Supplementary note: serial substitutions in an antibody Fv against a response regulator from Chitinophaga

The target was a response regulator transcription factor from Chitinophaga; the sequence shown may be one domain of it.

Target sequence: MKRILVIEDDLLMIHVVELIIQKEGHHADLAYNGKEAAMLLGTYDYDLVIADLKLPFPYLDDLSAQLRNQRARRPMPVILVLPAYFVMDSISSWFGMEAEEIIIRPFSPVELTSKIQALLN

Starting Fv, heavy chain (prefix H:) and light chain (prefix L:): VH: EVQLVQSGAEVKKPGASVKVSCKASGYPFFLYYMHWVRQAPGQGLEWMGRILAIDGKTNYAQKFQGRVTMTRDTSISTAYMELSRLRSDDTAVYYCARSPLFYWGQGTLVTVSS VL: QSVLTQPPSVSEAPRQRVTISCSGSSSNMEGKSIHWYQQLPGKAPKLLIYYGDRRRAGVSDRFSGSKSGTSASLAISGLQSEDEADYYCAALDDIRGTTVFGGGTKLTVL

The predicted pose of the binder on its target:
Amino acid sequence: MKRILVIEDDLLMIHVVELIIQKEGHHADLAYNGKEAAMLLGTYDYDLVIADLKLPFPYLDDLSAQLRNQRARRPMPVILVLPAYFVMDSISSWFGMEAEEIIIRPFSPVELTSKIQALLN
Amino acid sequence: EVQLVQSGAEVKKPGASVKVSCKASGYPFFLYYMHWVRQAPGQGLEWMGRILAIDGKTNYAQKFQGRVTMTRDTSISTAYMELSRLRSDDTAVYYCARSPLFYWGQGTLVTVSS
Amino acid sequence: QSVLTQPPSVSEAPRQRVTISCSGSSSNMEGKSIHWYQQLPGKAPKLLIYYGDRRRAGVSDRFSGSKSGTSASLAISGLQSEDEADYYCAALDDIRGTTVFGGGTKLTVL
């Protein structure tokens, strides 16, 4: 069993992702915004982060810095979920991190499951 | 399935340039860095640099600054590495690899000889 | 001369265990993602271990990694003849966007 952080502000989507994670036998903590994500990252160690980057995102730079800091201390792969259209300047700090997997919305449960399995196996 | 297929072997004379291609499939090419790594015969792996496909931004190893140029064409999911002013010690197999160095191409032998 | 130091060669008998070390300065090892690669003769490198201790999907559990301070290790248990290869560590710097490789270690199974 692994601990996964899900960062998603869409109430329906966050629970869909939670169900996918639970079906794979893992635990999901849910953050509906960057502030909640930063608090959870300061409290728990995570084996995977799934970050859905909606724009605008008021704590995005702080979150990116915190994720980089966590990755420097222990293994924590990141799956980035991006909208079909985005402005590069608003998320450029995230590309410097070299996320292990990147998914463009919309995505299927099969696609997300496959990436979770590859990174947590 | 992620695949990286590189262009064929090349023979060059000192002072020439070489441009190696790396065609990607099985993932959204424009979202990832492509790394370039070389290996001289009987030697270890040497990182040359990376390029982000979406905006073309590069980071080069200091050793190759001024001689290496990395580019890409997102319409055909292909990354390129060009090395200029070739010397005999540039003889090596050149690899492309998708970030964070998880998937590798088959390698391209570049031979530099008079 | 590699920034990351590995022994040039190691050898061990079949079915035994071998450890390959990778060390560097604190600026080259601390805060970096450490990966381990296997390279069979004439082939591209194959990722075995990432982030110091996480085994890639499909890699045998005979392979394991660890990282402590300025040192990292790859361990191979139950040695088999097909494990004869060159092994490389790499340090990935997410902040600077750079990577360095160790000098490589030739493993012989005697």

Residues are numbered sequentially along each chain. Every structure and every change in binding described here was computed with a structure prediction model and its interface score; nothing was measured in the laboratory.

Trial 1 combined three swaps in the starting design, H:S99T/L:S33G/L:D94L. H:Ser99, in CDR-H3, packed against target Glu98. L:Ser33, in CDR-L1, had no steady contact with the target, and L:Asp94, in CDR-L3, formed a salt bridge with target Arg71. The triple variant was far superior by the score and became the baseline. H:Thr99 now hydrogen-bonded to Glu98 as well as packing on it, L:Leu94 lay against Arg71 and Pro75, and L:Gly33 only grazed Pro75. L:Tyr51 lost a hydrogen bond to Arg71 but gained contact with Met76. Leucine may suit the apolar surface of Pro75 better than a charged aspartate, though the three swaps were not separated.

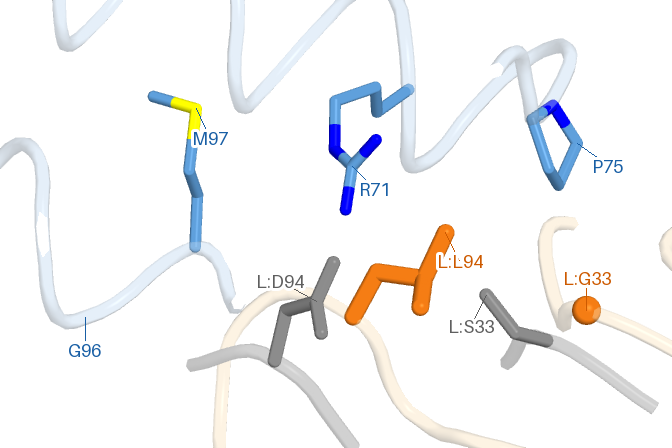
Close-up of L:D94L and L:S33G with target residues Arg71, Pro75, Gly96 and Met97; the old side chains are gray, the new ones orange and the target's residues blue. In every panel, a dashed line is a polar contact in that particular model; a bond that most other predictions lack is treated as absent in the text.

Trial 2 applied H:L31M/L:Y51V/L:L94F to the baseline. H:Leu31, in CDR-H1, sat on target Phe95, Ile102 and Ile104. L:Tyr51, in CDR-L2, packed on Pro75, Met76, Pro77 and Glu100 and hydrogen-bonded to Glu100, while L:Leu94 covered Arg71 and Pro75. Predicted binding was greatly reduced, and the baseline stood. The model gave no trustworthy placement for the variant, so its new contacts cannot be read. Valine cannot replace tyrosine's ring or its hydrogen bond, which may have contributed, but the swaps came as a set.

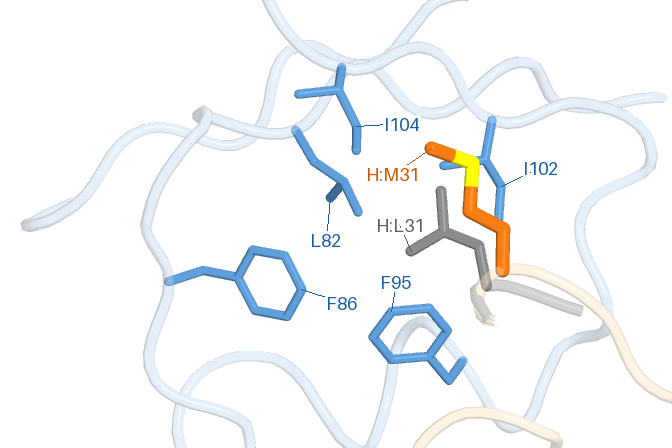
Close-up of H:L31M, laid onto the earlier design's pose, with target residues Leu82, Phe86, Phe95, Ile102 and Ile104.

Trial 3 tested H:L52P/H:P100W/L:R55Q. H:Leu52, in CDR-H2, packed on target Phe95; H:Pro100, in CDR-H3, packed on Glu100; and L:Arg55, in CDR-L2, made only slight contact with Asn121. By the score this variant was far inferior, and the baseline was kept. Again the predicted complex was too uncertain to interpret. Tryptophan is much bulkier than proline and could have been hard to fit at H:100, but nothing here isolates it from the other two swaps.

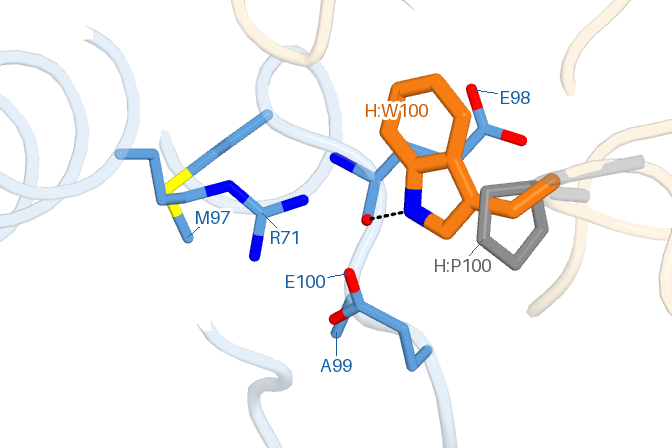
Close-up of H:P100W with target residues Arg71, Met97, Glu98, Ala99 and Glu100.

Trial 4 made a single swap, H:R50K. H:Arg50, in CDR-H2, packed on target Glu98 and formed a salt bridge with it. The change was expected to help, by a clear margin, and the lysine variant became the new baseline. H:Lys50 retained both the packing and the salt bridge, and L:Ile95 additionally came to rest on Arg68. Both side chains carry a positive charge suited to glutamate, so the listed contacts do not really explain why lysine was preferred.

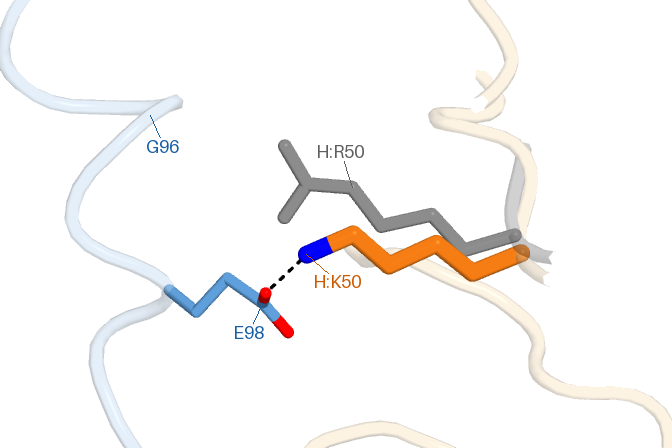
Close-up of H:R50K with target residues Gly96 and Glu98.

Trial 5 joined H:K50R/H:L52N/L:L94D. It returned two positions to their starting residues and put a polar asparagine where H:Leu52 had packed on target Phe95. Before the change, H:Lys50 was paired with Glu98 and L:Leu94 lay on Arg71 and Pro75. The combination was expected to hurt severely, and the baseline was unchanged. No dependable pose emerged from which to list new contacts. Asparagine is a poor match for an aromatic surface, a possible reason for part of the loss, although the share of each swap is unknown.

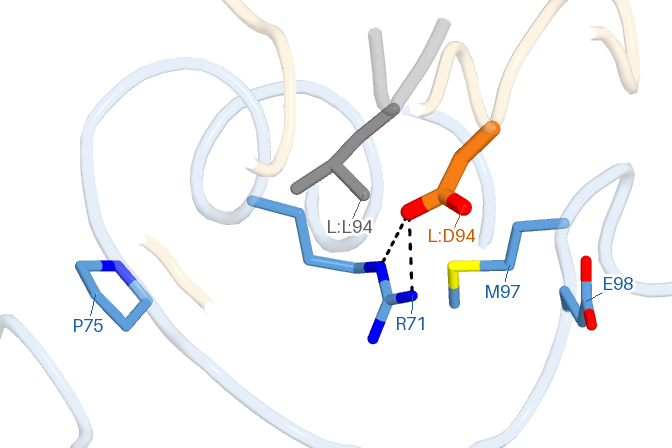
Close-up of L:L94D with target residues Arg71, Pro75, Met97 and Glu98.

Trial 6 brought together H:Y33F/H:T99P/H:P100R. H:Tyr33, in CDR-H1, packed on target Glu98; H:Thr99 hydrogen-bonded to Glu98; H:Pro100 packed on Glu100. Predicted binding was reduced, and the baseline carried on. H:Phe33 and H:Pro99 both still packed on Glu98. H:Arg100 formed a salt bridge with Glu100 and side-chain hydrogen bonds to the backbone of Met97 and Glu98, but it also sat close to the like-charged Arg71. Proline has no side-chain group to replace threonine's hydrogen bond, which may have offset the new contacts; the blame cannot be divided further.

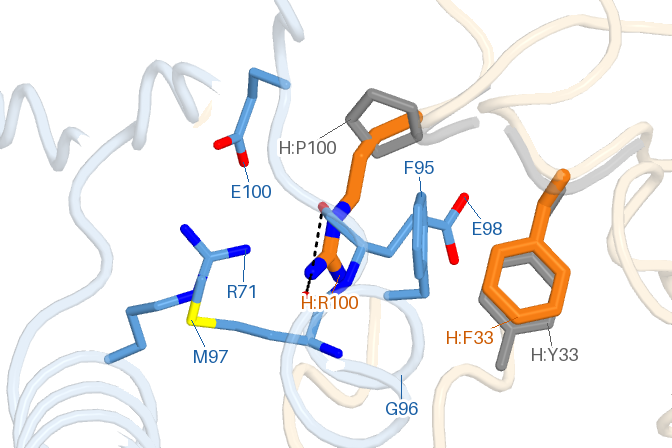
Close-up of H:P100R and H:Y33F with target residues Arg71, Phe95, Gly96, Met97, Glu98 and Glu100.

Trial 7 was the lone swap L:N28D. L:Asn28, in CDR-L1, had no steady contact with the target. The aspartate variant was inferior by the score, and the baseline remained in place. L:Asp28 did not touch the target either, and no other contact shifted, so the predicted contacts leave this result unexplained.

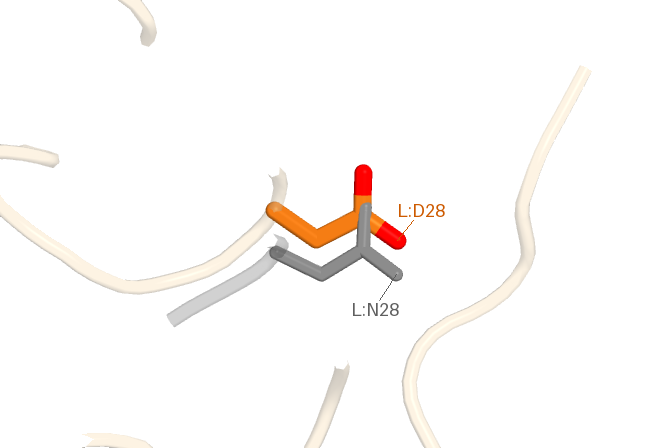
Close-up of L:N28D, with no target residue near enough to be drawn.

Trial 8 introduced H:P28T/H:P100K/L:Y50F. H:Pro28, in CDR-H1, had no steady target contact. H:Pro100 packed on target Glu100, and L:Tyr50, a framework residue, made a side-chain hydrogen bond to the backbone of Leu119. Predicted binding was greatly improved, and this variant was adopted as the baseline. H:Lys100 formed a salt bridge with Glu100, packed on Glu98 and Glu100, and hydrogen-bonded to the backbone of Met97 and Glu98, despite lying near Arg71. L:Phe50 exchanged the hydrogen bond for packing on Leu119, joined there by H:Phe102, while H:Thr28 stayed clear of the target. A positive charge beside glutamates and an apolar ring beside leucine are both sensible pairings, but the gain belongs to the set.

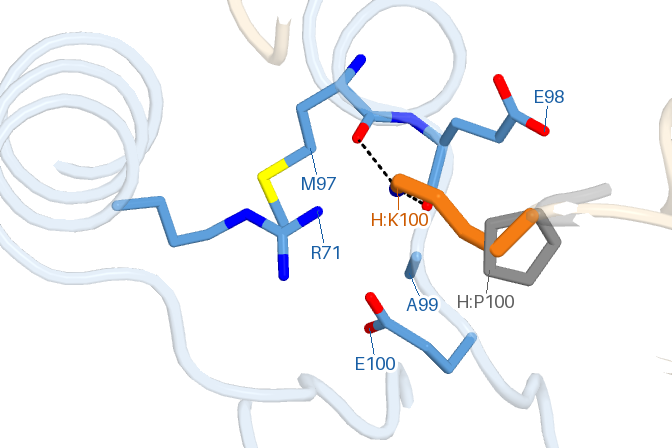
Close-up of H:P100K with target residues Arg71, Met97, Glu98, Ala99 and Glu100.

Trial 9 changed only H:L31Q. H:Leu31 packed on target Phe95, Ile102 and Ile104. The swap was expected to hurt badly, and the baseline was retained. H:Gln31 still reached Ile102 and Ile104 but no longer covered Phe95, and the salt bridge between H:Lys100 and Glu100 disappeared. The likely reason is that a polar amide is poorly suited to an apolar patch.

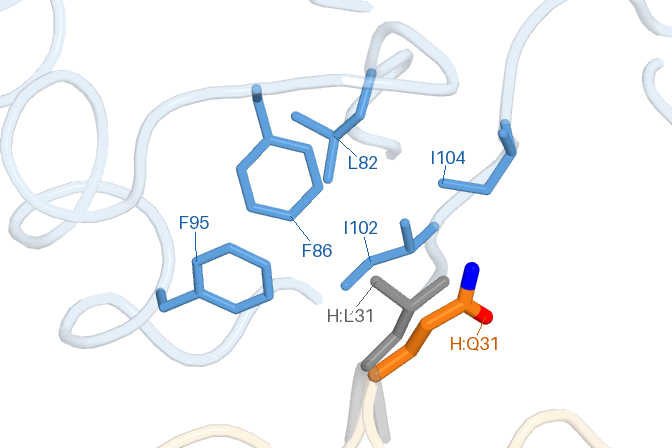
Close-up of H:L31Q with target residues Leu82, Phe86, Phe95, Ile102 and Ile104.

Trial 10 also altered CDR-H1, with H:Y32I alone. H:Tyr32 packed on target Glu101, hydrogen-bonded to it, and made a second side-chain hydrogen bond to the backbone of Ile102. The variant proved far inferior by the score, and the baseline held. H:Ile32 had no steady contact with the target, and the salt bridges from H:Arg98 to Glu101 and from H:Lys100 to Glu100 were lost too. Isoleucine cannot form side-chain hydrogen bonds, which probably accounts for much of the drop.

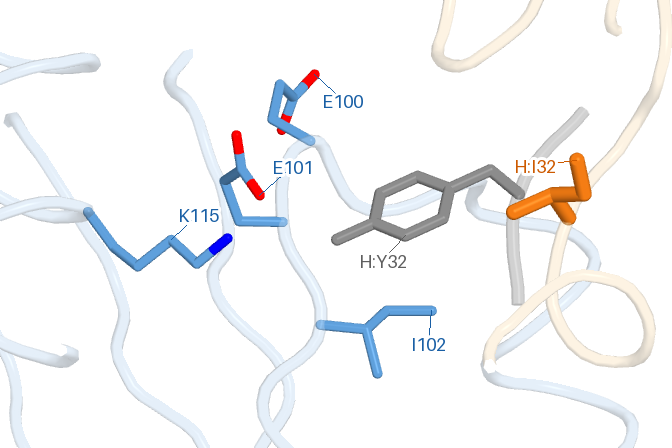
Close-up of H:Y32I with target residues Glu100, Glu101, Ile102 and Lys115.

Trial 11 took H:K100Q by itself. H:Lys100 had the salt bridge to target Glu100, the hydrogen bonds to the backbone of Met97 and Glu98, and the nearby like charge of Arg71. Predicted binding was essentially unchanged, so the baseline kept its lysine. H:Gln100 still packed on Glu98 and Glu100 and hydrogen-bonded to the backbone of Glu98, but gave up the salt bridge. Losing the attraction to Glu100 may have been balanced by removing the repulsion from Arg71.

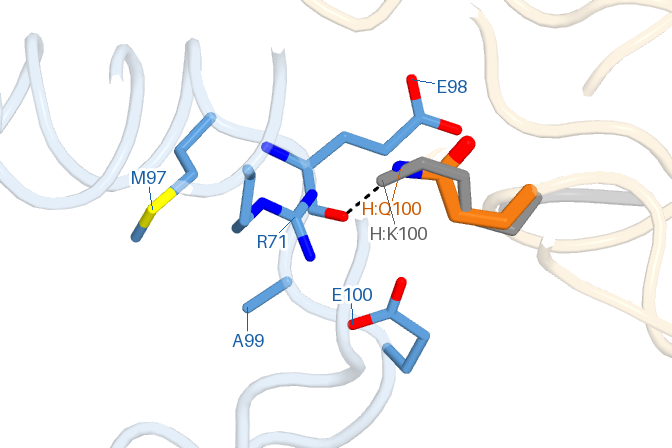
Close-up of H:K100Q with target residues Arg71, Met97, Glu98, Ala99 and Glu100.

Trial 12 grouped H:T99I/H:F102I/L:F50T. H:Thr99 packed on target Glu98 and Glu100, H:Phe102 on Glu100 and Leu119, and L:Phe50 on Leu119. The triple swap was expected to hurt markedly, and the baseline did not move. H:Ile99 merely brushed Glu100, and neither H:Ile102 nor L:Thr50 held a steady contact. Removing two aromatic rings probably left Leu119 uncovered, though the individual effects remain mixed.

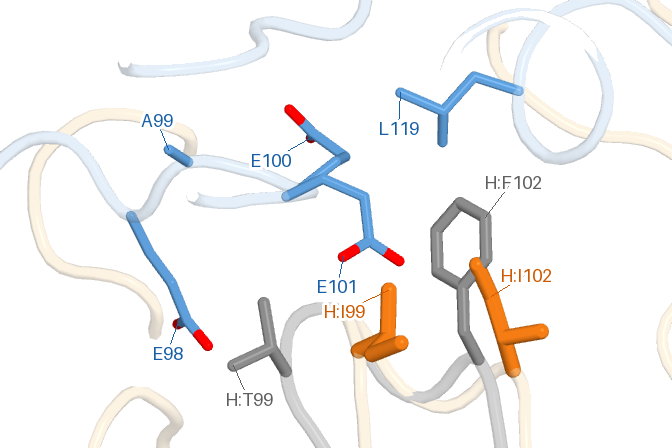
Close-up of H:T99I and H:F102I with target residues Glu98, Ala99, Glu100, Glu101 and Leu119.

Trial 13 placed a large charged residue at the same CDR-H3 position, H:T99R, with no other change. H:Thr99 packed on target Glu98 and Glu100. Predicted binding was sharply reduced, and the baseline persisted. H:Arg99 formed a salt bridge with Glu101 but lay near the like-charged Lys115, and both H:Tyr32 and H:Arg98 lost their bonds to Glu101. The new arginine seems to have displaced existing partners rather than added to them.

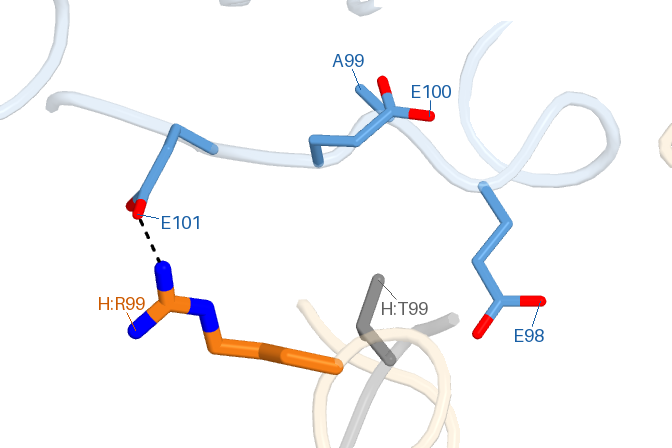
Close-up of H:T99R with target residues Glu98, Ala99, Glu100 and Glu101.

Trial 14 consisted of H:R98K/L:G33R/L:Y51L. H:Arg98 formed a salt bridge with target Glu101, L:Gly33 skimmed Pro75, and L:Tyr51 packed on Pro75, Met76, Pro77 and Glu100 while hydrogen-bonding to Glu100. The variant was far inferior by the score, and the baseline was not replaced. H:Lys98 had no steady contact, and L:Leu51 kept only the two prolines. L:Arg33 packed on Ala72 and Arg74 and hydrogen-bonded to the backbone of Arg73. Lost polar bonds to both glutamates, and a new positive charge among arginines, are plausible causes that cannot be ranked.

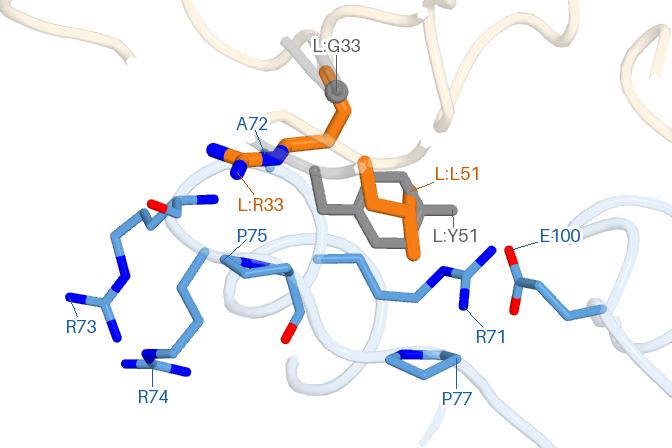
Close-up of L:Y51L and L:G33R with target residues Arg71, Ala72, Arg73, Arg74, Pro75, Pro77 and Glu100.

The best design overall was the one from trial 8, predicted to bind far better than the start. It carried H:P28T/H:R50K/H:S99T/H:P100K and L:S33G/L:Y50F/L:D94L.

Final Fv, heavy and light chains: VH: EVQLVQSGAEVKKPGASVKVSCKASGYTFFLYYMHWVRQAPGQGLEWMGKILAIDGKTNYAQKFQGRVTMTRDTSISTAYMELSRLRSDDTAVYYCARTKLFYWGQGTLVTVSS VL: QSVLTQPPSVSEAPRQRVTISCSGSSSNMEGKGIHWYQQLPGKAPKLLIFYGDRRRAGVSDRFSGSKSGTSASLAISGLQSEDEADYYCAALDLIRGTTVFGGGTKLTVL

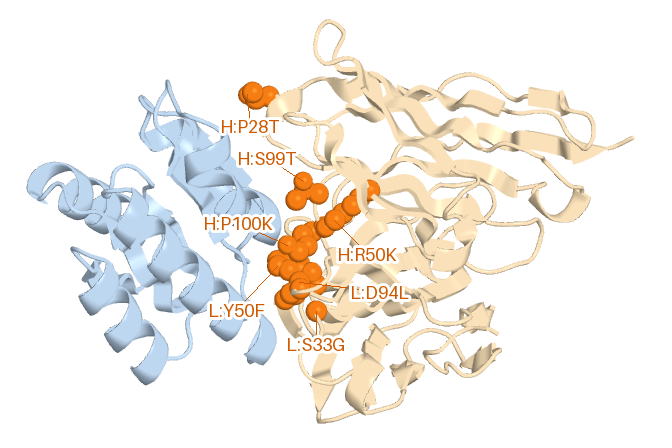
The whole final complex, with the target in pale blue, the binder in pale orange and the side chains that differ from the start as orange spheres.

Taken together, the predictions favored a binder that matched an apolar patch and a cluster of acidic residues on this target. At H:31 they favored leucine against Phe95, Ile102 and Ile104, and glutamine there was costly. At H:32 they favored tyrosine, whose hydrogen bonds to Glu101 and the Ile102 backbone isoleucine could not supply. At H:50 lysine was preferred to arginine opposite Glu98, for reasons the contacts did not show. At H:99 a small threonine was the safest choice: arginine alone was harmful, while proline and isoleucine appeared only in losing sets. H:100 accepted lysine or glutamine about equally, so a polar side chain able to reach the Glu98 backbone seemed to matter more than charge.

Other lessons are less certain because the swaps were grouped. Phenylalanine at H:102 and L:50 appeared to suit Leu119, tyrosine at L:51 the Pro75 to Pro77 stretch and Glu100, leucine at L:94 Pro75, leucine at H:52 Phe95, and arginine at H:98 Glu101. The predictions advised against polar residues on the apolar patch, added positive charge near Arg71 to Arg74 or Lys115 without a clear gain in return, and the loss of side chains that bond to the glutamates. L:N28D was a reminder that a residue without target contacts may still affect the predicted result.